# Nanobody mutations at the interface with an Icd-like protein

## The starting design

The starting design is a 118-residue nanobody that sits across the strands and adjoining acidic loops of its target, a host cell division inhibitor Icd-like protein from Erwiniaceae. All structures and outcomes here are computed predictions, untested by experiment.

Target sequence: MKMTQCKKHSLYVWRFGTTRIDDERETIKPQTVIAHTEHEARSSLDDYICYFAGKRPASPAEISTYQ

Starting nanobody: QVQLVESGGGLVQPGGSLRLSCVASGFTDEVLAMNWFRQAPGKEREFVAGVNWYSGTTYYADSVKGRFTVSRDDAKNTVYLQMNSLKPEDTGVYYCKRHEEGNPDVLWGQGTQVTVSS

Predicted complex (target, then binder):
């Protein structure tokens, strides 16, 4: 019974300032990722060095489209 | 204040090997990446190799793939660059670069000279 599993997910919009790992002169550029955890968010941007810039709870619309 | 100290450079013949080290100390926040760059006389500094500290993924410039290997020792806050099959084109000053959380301004070491010549 799937409903008996507690699937409490705190879903956030993660904000990073980013630069590519291989470019010394790249300007820091903003990127956002919707994810449950910082680990998940950062892993989706593996080619970038991610400077944490904030997070906020995902909106109902963002939650409904996450999957 | 973060300090980065590169070492391991020297004079070596073509085909030889060197291992560079970069030791970080005095850091105030999490490391996000540590990279190697090099600069030959009269040329712009160029990316050589790096590691995304968060994921562990390593990256290489096309010119060094298969010859250079970057590695790390988390306990010592050290990144290494193993350089094999060295060519005269690899000559230059090798710089270590560290990215820290909360500080988008990049930290550079003083560099270590690598000279590949017969």
């Amino acid at each position: 019974m799937k409903m008996t599993q507690c699937k409490k997910h705190s879903l956030y919009v993660w904000r990073f300032g980013t630069t590519r790992i291989d470019d010394e002169r790249e300007t820091i550029k903003p990127q956002t990722v919707i994810a449950h955890t910082e680990h998940e968010a950062r892993s989706s941007l593996d080619d970038y060095i991610c400077y944490f810039a904030g997070k906020r709870p995902a909106s109902p619309a963002e939650i409904s489209t996450y999957q | 204040q973060v300090q980065l100290v590169e070492s391991g450079g020297g004079l070596v013949q073509p085909g030889g090997s060197l291992r560079l080290s970069c030791v970080a100390s005095g850091f105030t926040d999490e490391v996000l990446a540590m990279n190697w760059f090099r600069q030959a006389p009269g040329k712009e500094r160029e990316f050589v190799a790096g590691v995304n500290w968060y994921s562990g993924t390593t990256y290489y410039a096309d010119s060094v793939k298969g010859r250079f290997t970057v590695s790390r020792d988390d306990a010592k806050n050290t990144v290494y660059l193993q350089m094999n099959s060295l060519k005269p084109e690899d000559t230059g000053v090798y710089y270590c670069k560290r990215h820290e959380e909360g500080n988008p301004d990049v930290l550079w070491g003083q560099g270590t000279q690598v000279t590949v010549s017969s």

Numbering is sequential along each chain and follows no antibody scheme. In the binder's CDR1, Leu32 and Ala33 rest on a hydrophobic patch formed by target Ile49 and Tyr51. CDR2 gathers around target Asp46, hydrogen bonding through Asn52, Ser55, Thr57 and Tyr59. In CDR3, His99 joins the hydrophobic patch and Glu101 pairs with target Arg42. Framework residues Phe37 and Arg45 lie against target Glu24, and Phe47 against target Asp22.

Each round mutates the incumbent, the best design so far, and is judged against it.

## Round 1: N35V/K97R/P104Y

Asn35 in CDR1 hydrogen bonds to the backbone of target Ile21. In CDR3, Lys97 grazes target Asp23 and Glu24, while Pro104 makes no lasting contact. The variant outperforms the starting design in silico and becomes the incumbent.

Val35 rests against target Ile21. Arg97 forms a salt bridge with target Glu26 and bonds to the backbone of Ile21 and Asp23, and Tyr104 covers target Gly17, Ile28 and Tyr51. Charge pairing and added burial plausibly help, although this round cannot apportion the credit.

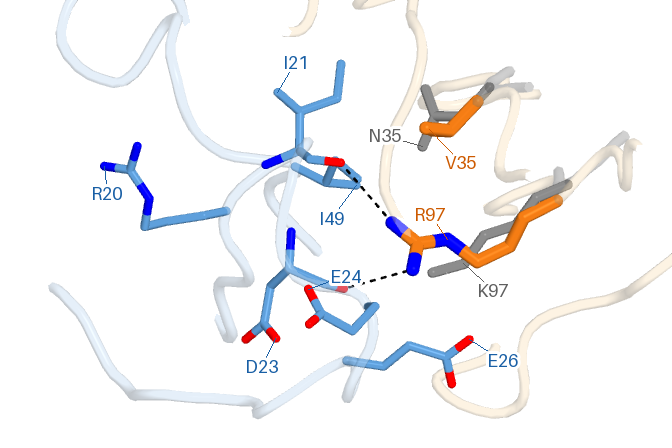
K97R and N35V near target Ile21, Asp23 and Glu26, with old side chains gray, new ones orange and target residues blue. Dashes in these pictures mark polar contacts in a single prediction; a bond that most other predictions lack is treated as absent in the text.

## Round 2: Y54K

Tyr54 in CDR2 lies against target His39 and Arg42 and hydrogen bonds to His39. With lysine here, the design is expected to be a stronger binder, and the mutation is carried forward.

Lys54 touches target Arg42 despite their like charges, so its own contacts do not explain the gain. Elsewhere, His99 picks up target Glu26 and Phe47 meets target Ile21, while Val35 loosens from Ile21 and backbone bonds from Asn52 to target Tyr48 and Arg97 to target Ile21 disappear.

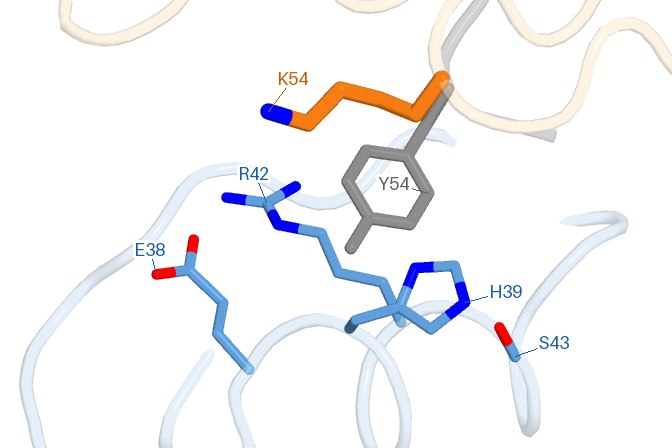
Y54K beside target Glu38, His39 and Arg42.

## Round 3: A33V/Y59P/Y104T

Ala33 touches target Ile49, and Tyr104 touches target Tyr51. Tyr59 lies against target Ile21 and Asp47 while hydrogen bonding to Asp46. This combination underperforms the incumbent in silico by a wide margin.

Val33 and Thr104 stay in contact, but Pro59 retains only target Ile21, and Asn52 and Ser55 also release target Asp46. Proline may distort the strand supporting CDR2, though its effect is not isolated.

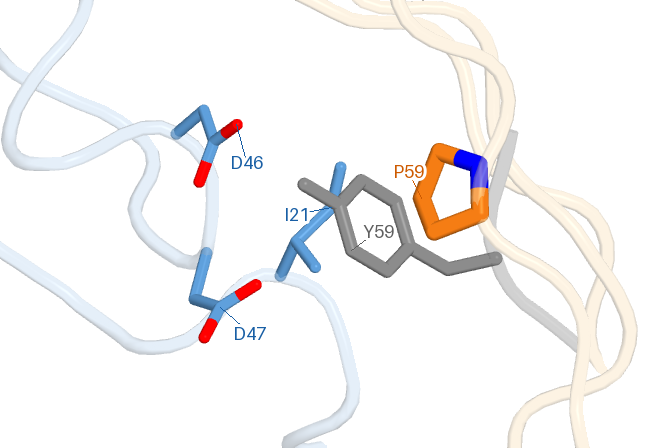
Y59P with target Ile21, Asp46 and Asp47.

## Round 4: R97Y/N103M/Y104L

Within CDR3, Arg97 pairs with target Glu26, Asn103 brushes target Tyr51, and Tyr104 rests on that same ring. A much weaker binder is expected, and the incumbent stays.

The variant cannot be placed reliably on the target. Removing the salt bridge is one possible cause.

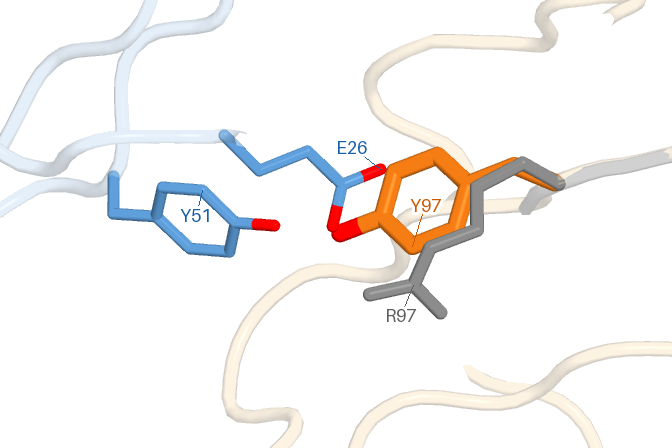
R97Y overlaid on the earlier design's pose, near target Glu26 and Tyr51.

## Round 5: Y59H

Tyr59 spans target Ile21 and Asp47 and bonds to the side chain and backbone of Asp46. Histidine performs about equally in silico and is not adopted.

His59 preserves the packing and the backbone bond. Ser55 and Thr57 lose their bonds to target Asp46, while Asn52 regains the backbone of target Tyr48, suggesting that this polar network can rearrange at little cost.

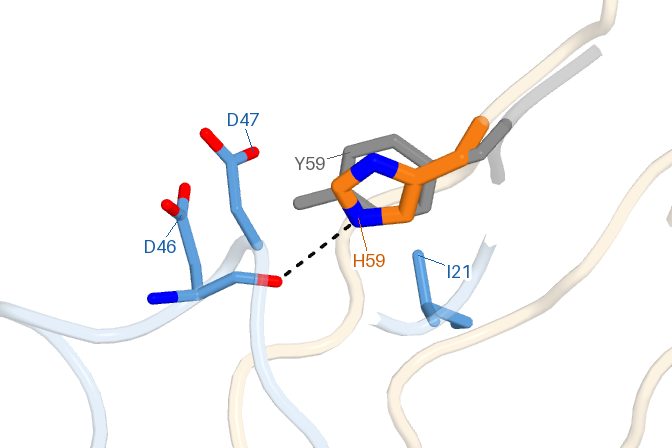
Y59H beside target Ile21, Asp46 and Asp47.

## Round 6: Y59V

Valine removes both the Tyr59 ring, which meets target Ile21 and Asp47, and the hydroxyl available to Asp46. Predicted binding is essentially unchanged, so tyrosine remains.

Val59 nestles against target Ile21 and Asp22 without hydrogen bonding. Adequate packing therefore seems to matter more here than the tyrosine's bonds.

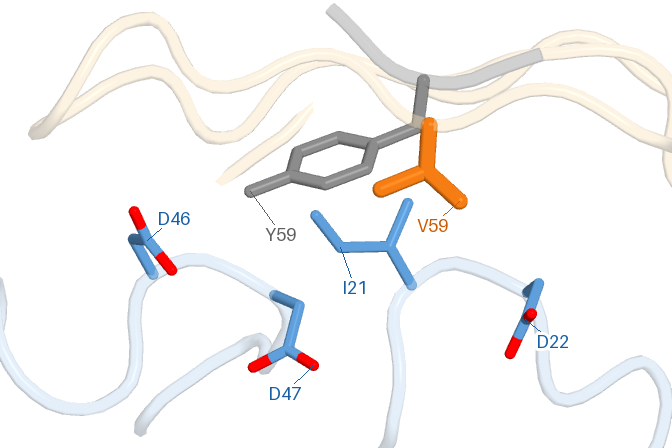
Y59V among target Ile21, Asp22, Asp46 and Asp47.

## Round 7: A33Y/Y59V/E101Q

Ala33 sits on target Ile49, and Tyr59 on target Ile21 and Asp47. Glu101 forms a salt bridge with target Arg42 and bonds to the backbone of Phe52. In silico, the variant severely underperforms the incumbent.

No dependable binding arrangement emerges. Since Y59V alone is tolerated, suspicion falls on crowding by Tyr33, loss of the charge at position 101, or both.

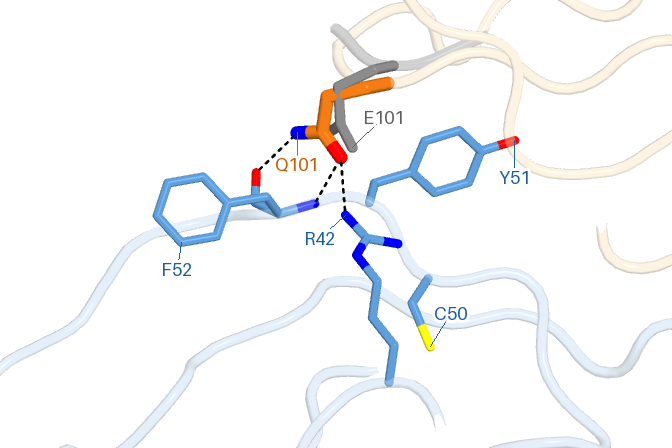
E101Q near target Arg42, Tyr51 and Phe52.

## Round 8: N52R

The binder's Asn52 hydrogen bonds to the backbone of target Asp46. Arginine is expected to give a far weaker binder and is rejected.

Arg52 gains a salt bridge with target Asp46 and reaches the backbone of Arg42, but Ser55 and Thr57 lose their bonds to that aspartate. Those losses are tolerated in round 5, so the cost may instead come from fitting a long side chain into a compact site.

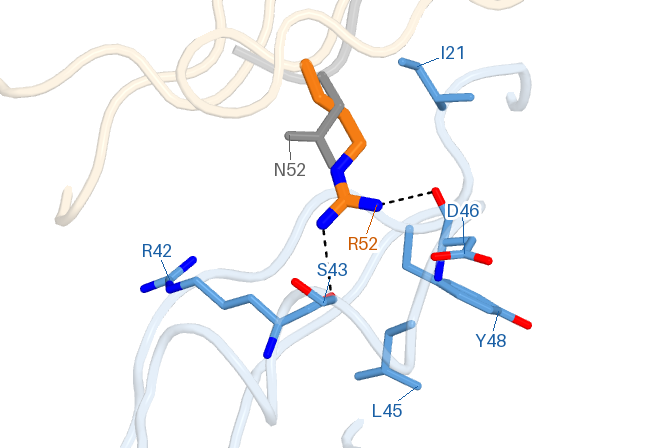
N52R with target Arg42, Asp46 and Tyr48.

## Round 9: Y59W/E100D/Y104F

Tyr59 engages target Ile21, Asp46 and Asp47. In CDR3, Glu100 only skims target Tyr51, which Tyr104 contacts more fully. The mutant underperforms heavily in silico and is dropped.

Its position on the target is uncertain, leaving no contacts to explain the result. Tryptophan could be too bulky, but either CDR3 mutation could also be responsible.

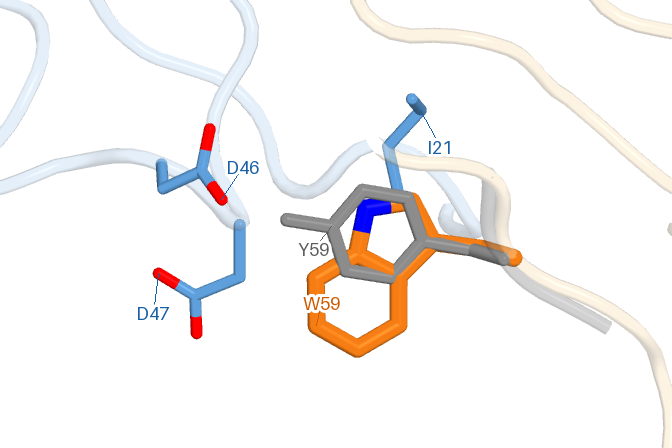
Y59W near target Ile21, Asp46 and Asp47.

## Round 10: R97K

Arg97, salt bridged to target Glu26, reverts to the original lysine. The revertant is expected to be a weaker binder, so arginine stays.

Lys97 bonds to the backbone of target Asp23 instead of pairing with Glu26, and His99 also loses that glutamate. Positive charge alone appears insufficient, and arginine's reach and broad guanidinium group probably suit the site better.

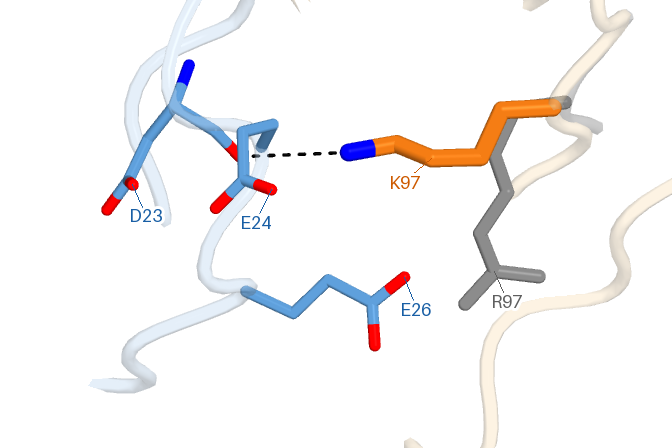
R97K beside target Asp23, Glu24 and Glu26.

## Round 11: L32F/T57S/Y104F

Leu32 lies on target Ile49 and Tyr51, Thr57 bonds to target Asp46, and Tyr104 meets target Tyr51. Together these mutations greatly underperform the incumbent in silico.

The prediction settles on no clear complex. Phe32 may overfill the hydrophobic patch. Y104F also appears in round 9, but neither round isolates the role of the hydroxyl.

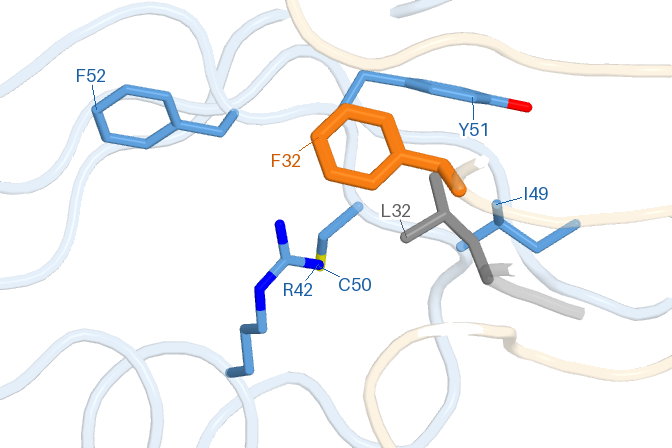
L32F with target Ile49, Cys50 and Tyr51.

## Round 12: E101L

Glu101 pairs with target Arg42 and holds Phe52 through packing and a backbone bond, though it lies near the like-charged target Glu38. Leucine makes for a much weaker predicted binder and is not kept.

Leu101 has only glancing contact with target Arg42 and Tyr51. The carboxylate's interactions apparently outweigh any repulsion, and a hydrocarbon side chain cannot replace them.

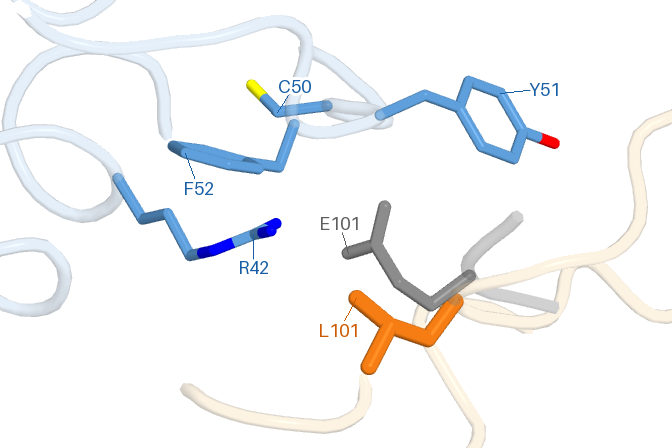
E101L near target Arg42, Tyr51 and Phe52.

## Round 13: V35N/H99N/Y104L

Val35 lightly touches target Ile21 and Ile49, and Tyr104 leans on target Tyr51. His99 lies against target Glu26, Ile49 and Tyr51, hydrogen bonding to Glu26 and Tyr51. The variant underperforms in silico, leaving the incumbent in place.

Asn35 and Leu104 make much the same contacts as their predecessors. Asn99 keeps the hydrogen bonds but packs only against target Ile49, so loss of the ring's surface may contribute.

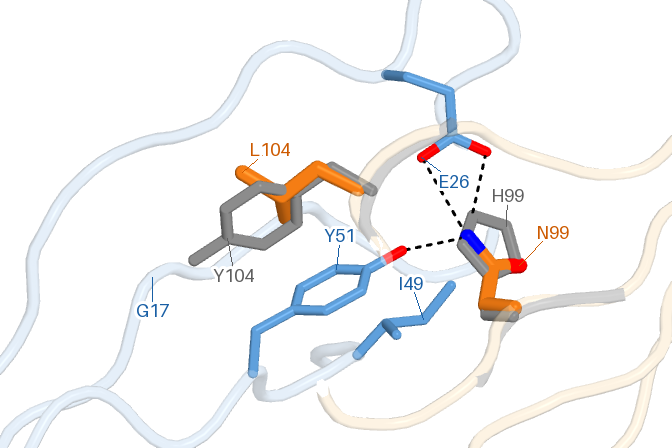
H99N and Y104L with target Glu26, Ile49 and Tyr51.

## Round 14: L32R

Leu32 covers target Ile49 and Tyr51. With arginine in its place, the nanobody is expected to bind far more weakly, and leucine is retained.

No trustworthy pose is found. The likely reason is that a long, charged side chain is costly to bury against this nonpolar patch.

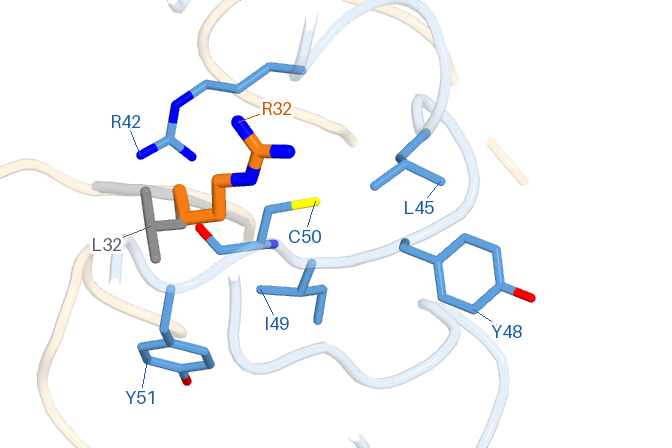
L32R overlaid on the earlier design's pose, near target Arg42, Ile49 and Tyr51.

## Round 15: Y59A

Tyr59, in contact with target Ile21, Asp46 and Asp47, is shortened to alanine. This variant underperforms the incumbent in silico.

Ala59 reaches only target Ile21. The tolerated histidine and valine each touch a neighboring target aspartate as well, which suggests that a methyl group fills too little space.

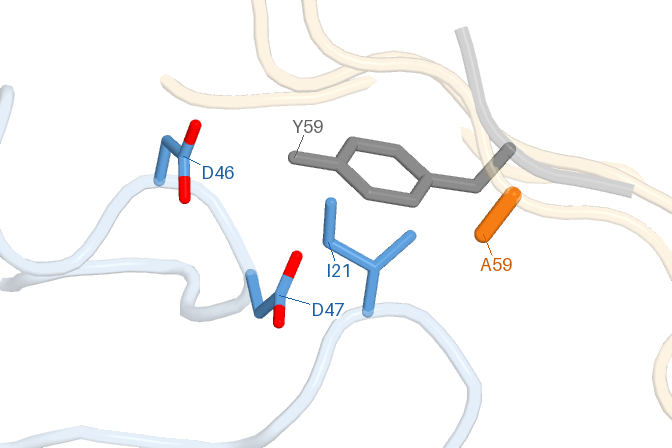
Y59A beside target Ile21, Asp46 and Asp47.

## Round 16: V51M/D105E/V106A

The binder's Val51, in CDR2, grazes target Ile21, while Asp105 and Val106 in CDR3 have no persistent target contact. The variant is expected to be a stronger binder and becomes the incumbent.

The new residues are just as peripheral, and His99 stops packing against target Glu26 while keeping its hydrogen bond. The contacts do not explain the gain, though an indirect effect on loop shape is possible.

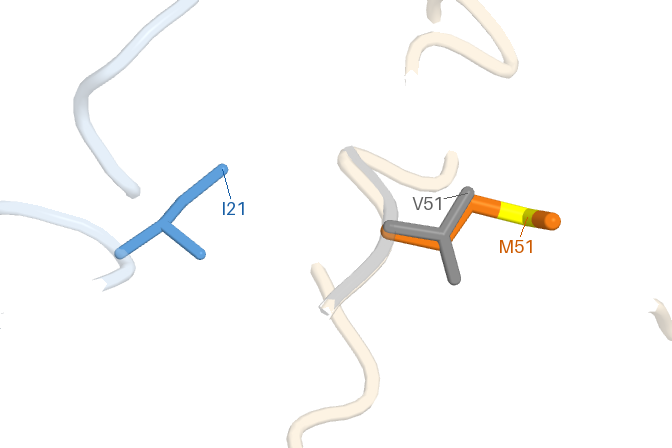
V51M near target Ile21.

## Round 17: N52Q/H99M/E100M

Asn52 bonds to the backbone of target Asp46, His99 bonds to target Glu26 and Tyr51, and Glu100 brushes that tyrosine. In silico the combination underperforms sharply and is discarded.

Its placement is too uncertain to interpret. Lengthening residue 52 or removing the polar ring at 99 might disturb the interface, but the effects cannot be separated.

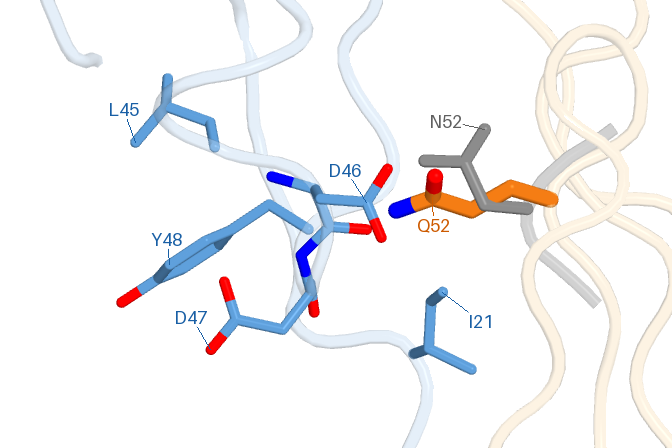
N52Q overlaid on the earlier design's pose, near target Asp46, Asp47 and Tyr48.

## The resulting design: N35V/V51M/Y54K/K97R/P104Y/D105E/V106A

The best design carries the mutations of rounds 1, 2 and 16. It far outperforms the starting nanobody in silico, and its interface is predicted with confidence.

Final sequence: QVQLVESGGGLVQPGGSLRLSCVASGFTDEVLAMVWFRQAPGKEREFVAGMNWKSGTTYYADSVKGRFTVSRDDAKNTVYLQMNSLKPEDTGVYYCRRHEEGNYEALWGQGTQVTVSS

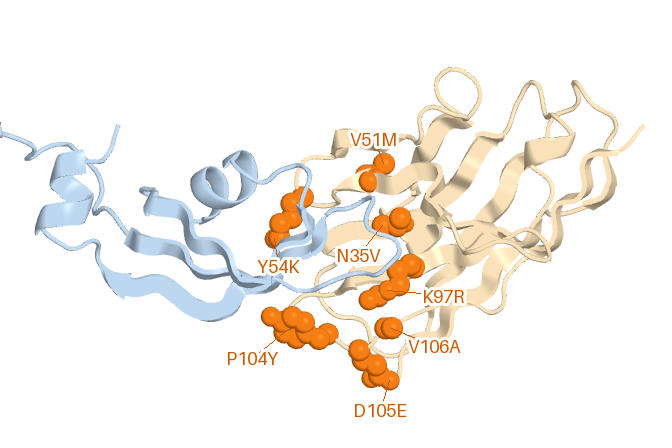
The whole final complex, with the target pale blue, the binder pale orange and side chains that differ from the start as orange spheres.

## What the predictions favor

On the target's Ile49 and Tyr51 patch, the predictions favor a nonpolar leucine over arginine at binder position 32. Ala33, His99 and Tyr104 complete this cover, although the evidence for them comes only from combined mutations. Around the patch, the favored charge pairs are binder Glu101 with target Arg42 and binder Arg97 with target Glu26, each supported by a single mutation.

Near target Asp46, the predictions prefer a compact, polar asparagine at binder position 52. Position 59 appears to need enough bulk to meet target Ile21 and a nearby aspartate, which tyrosine, histidine and valine all provide. Lys54 and the group of Met51, Glu105 and Ala106 are also favored, for reasons the contacts leave open.

The clearest binder substitutions to avoid are arginine at 32 or 52, leucine at 101, lysine at 97 and alanine at 59. Even beside the target's acidic loops, a new salt bridge does not guarantee stronger predicted binding.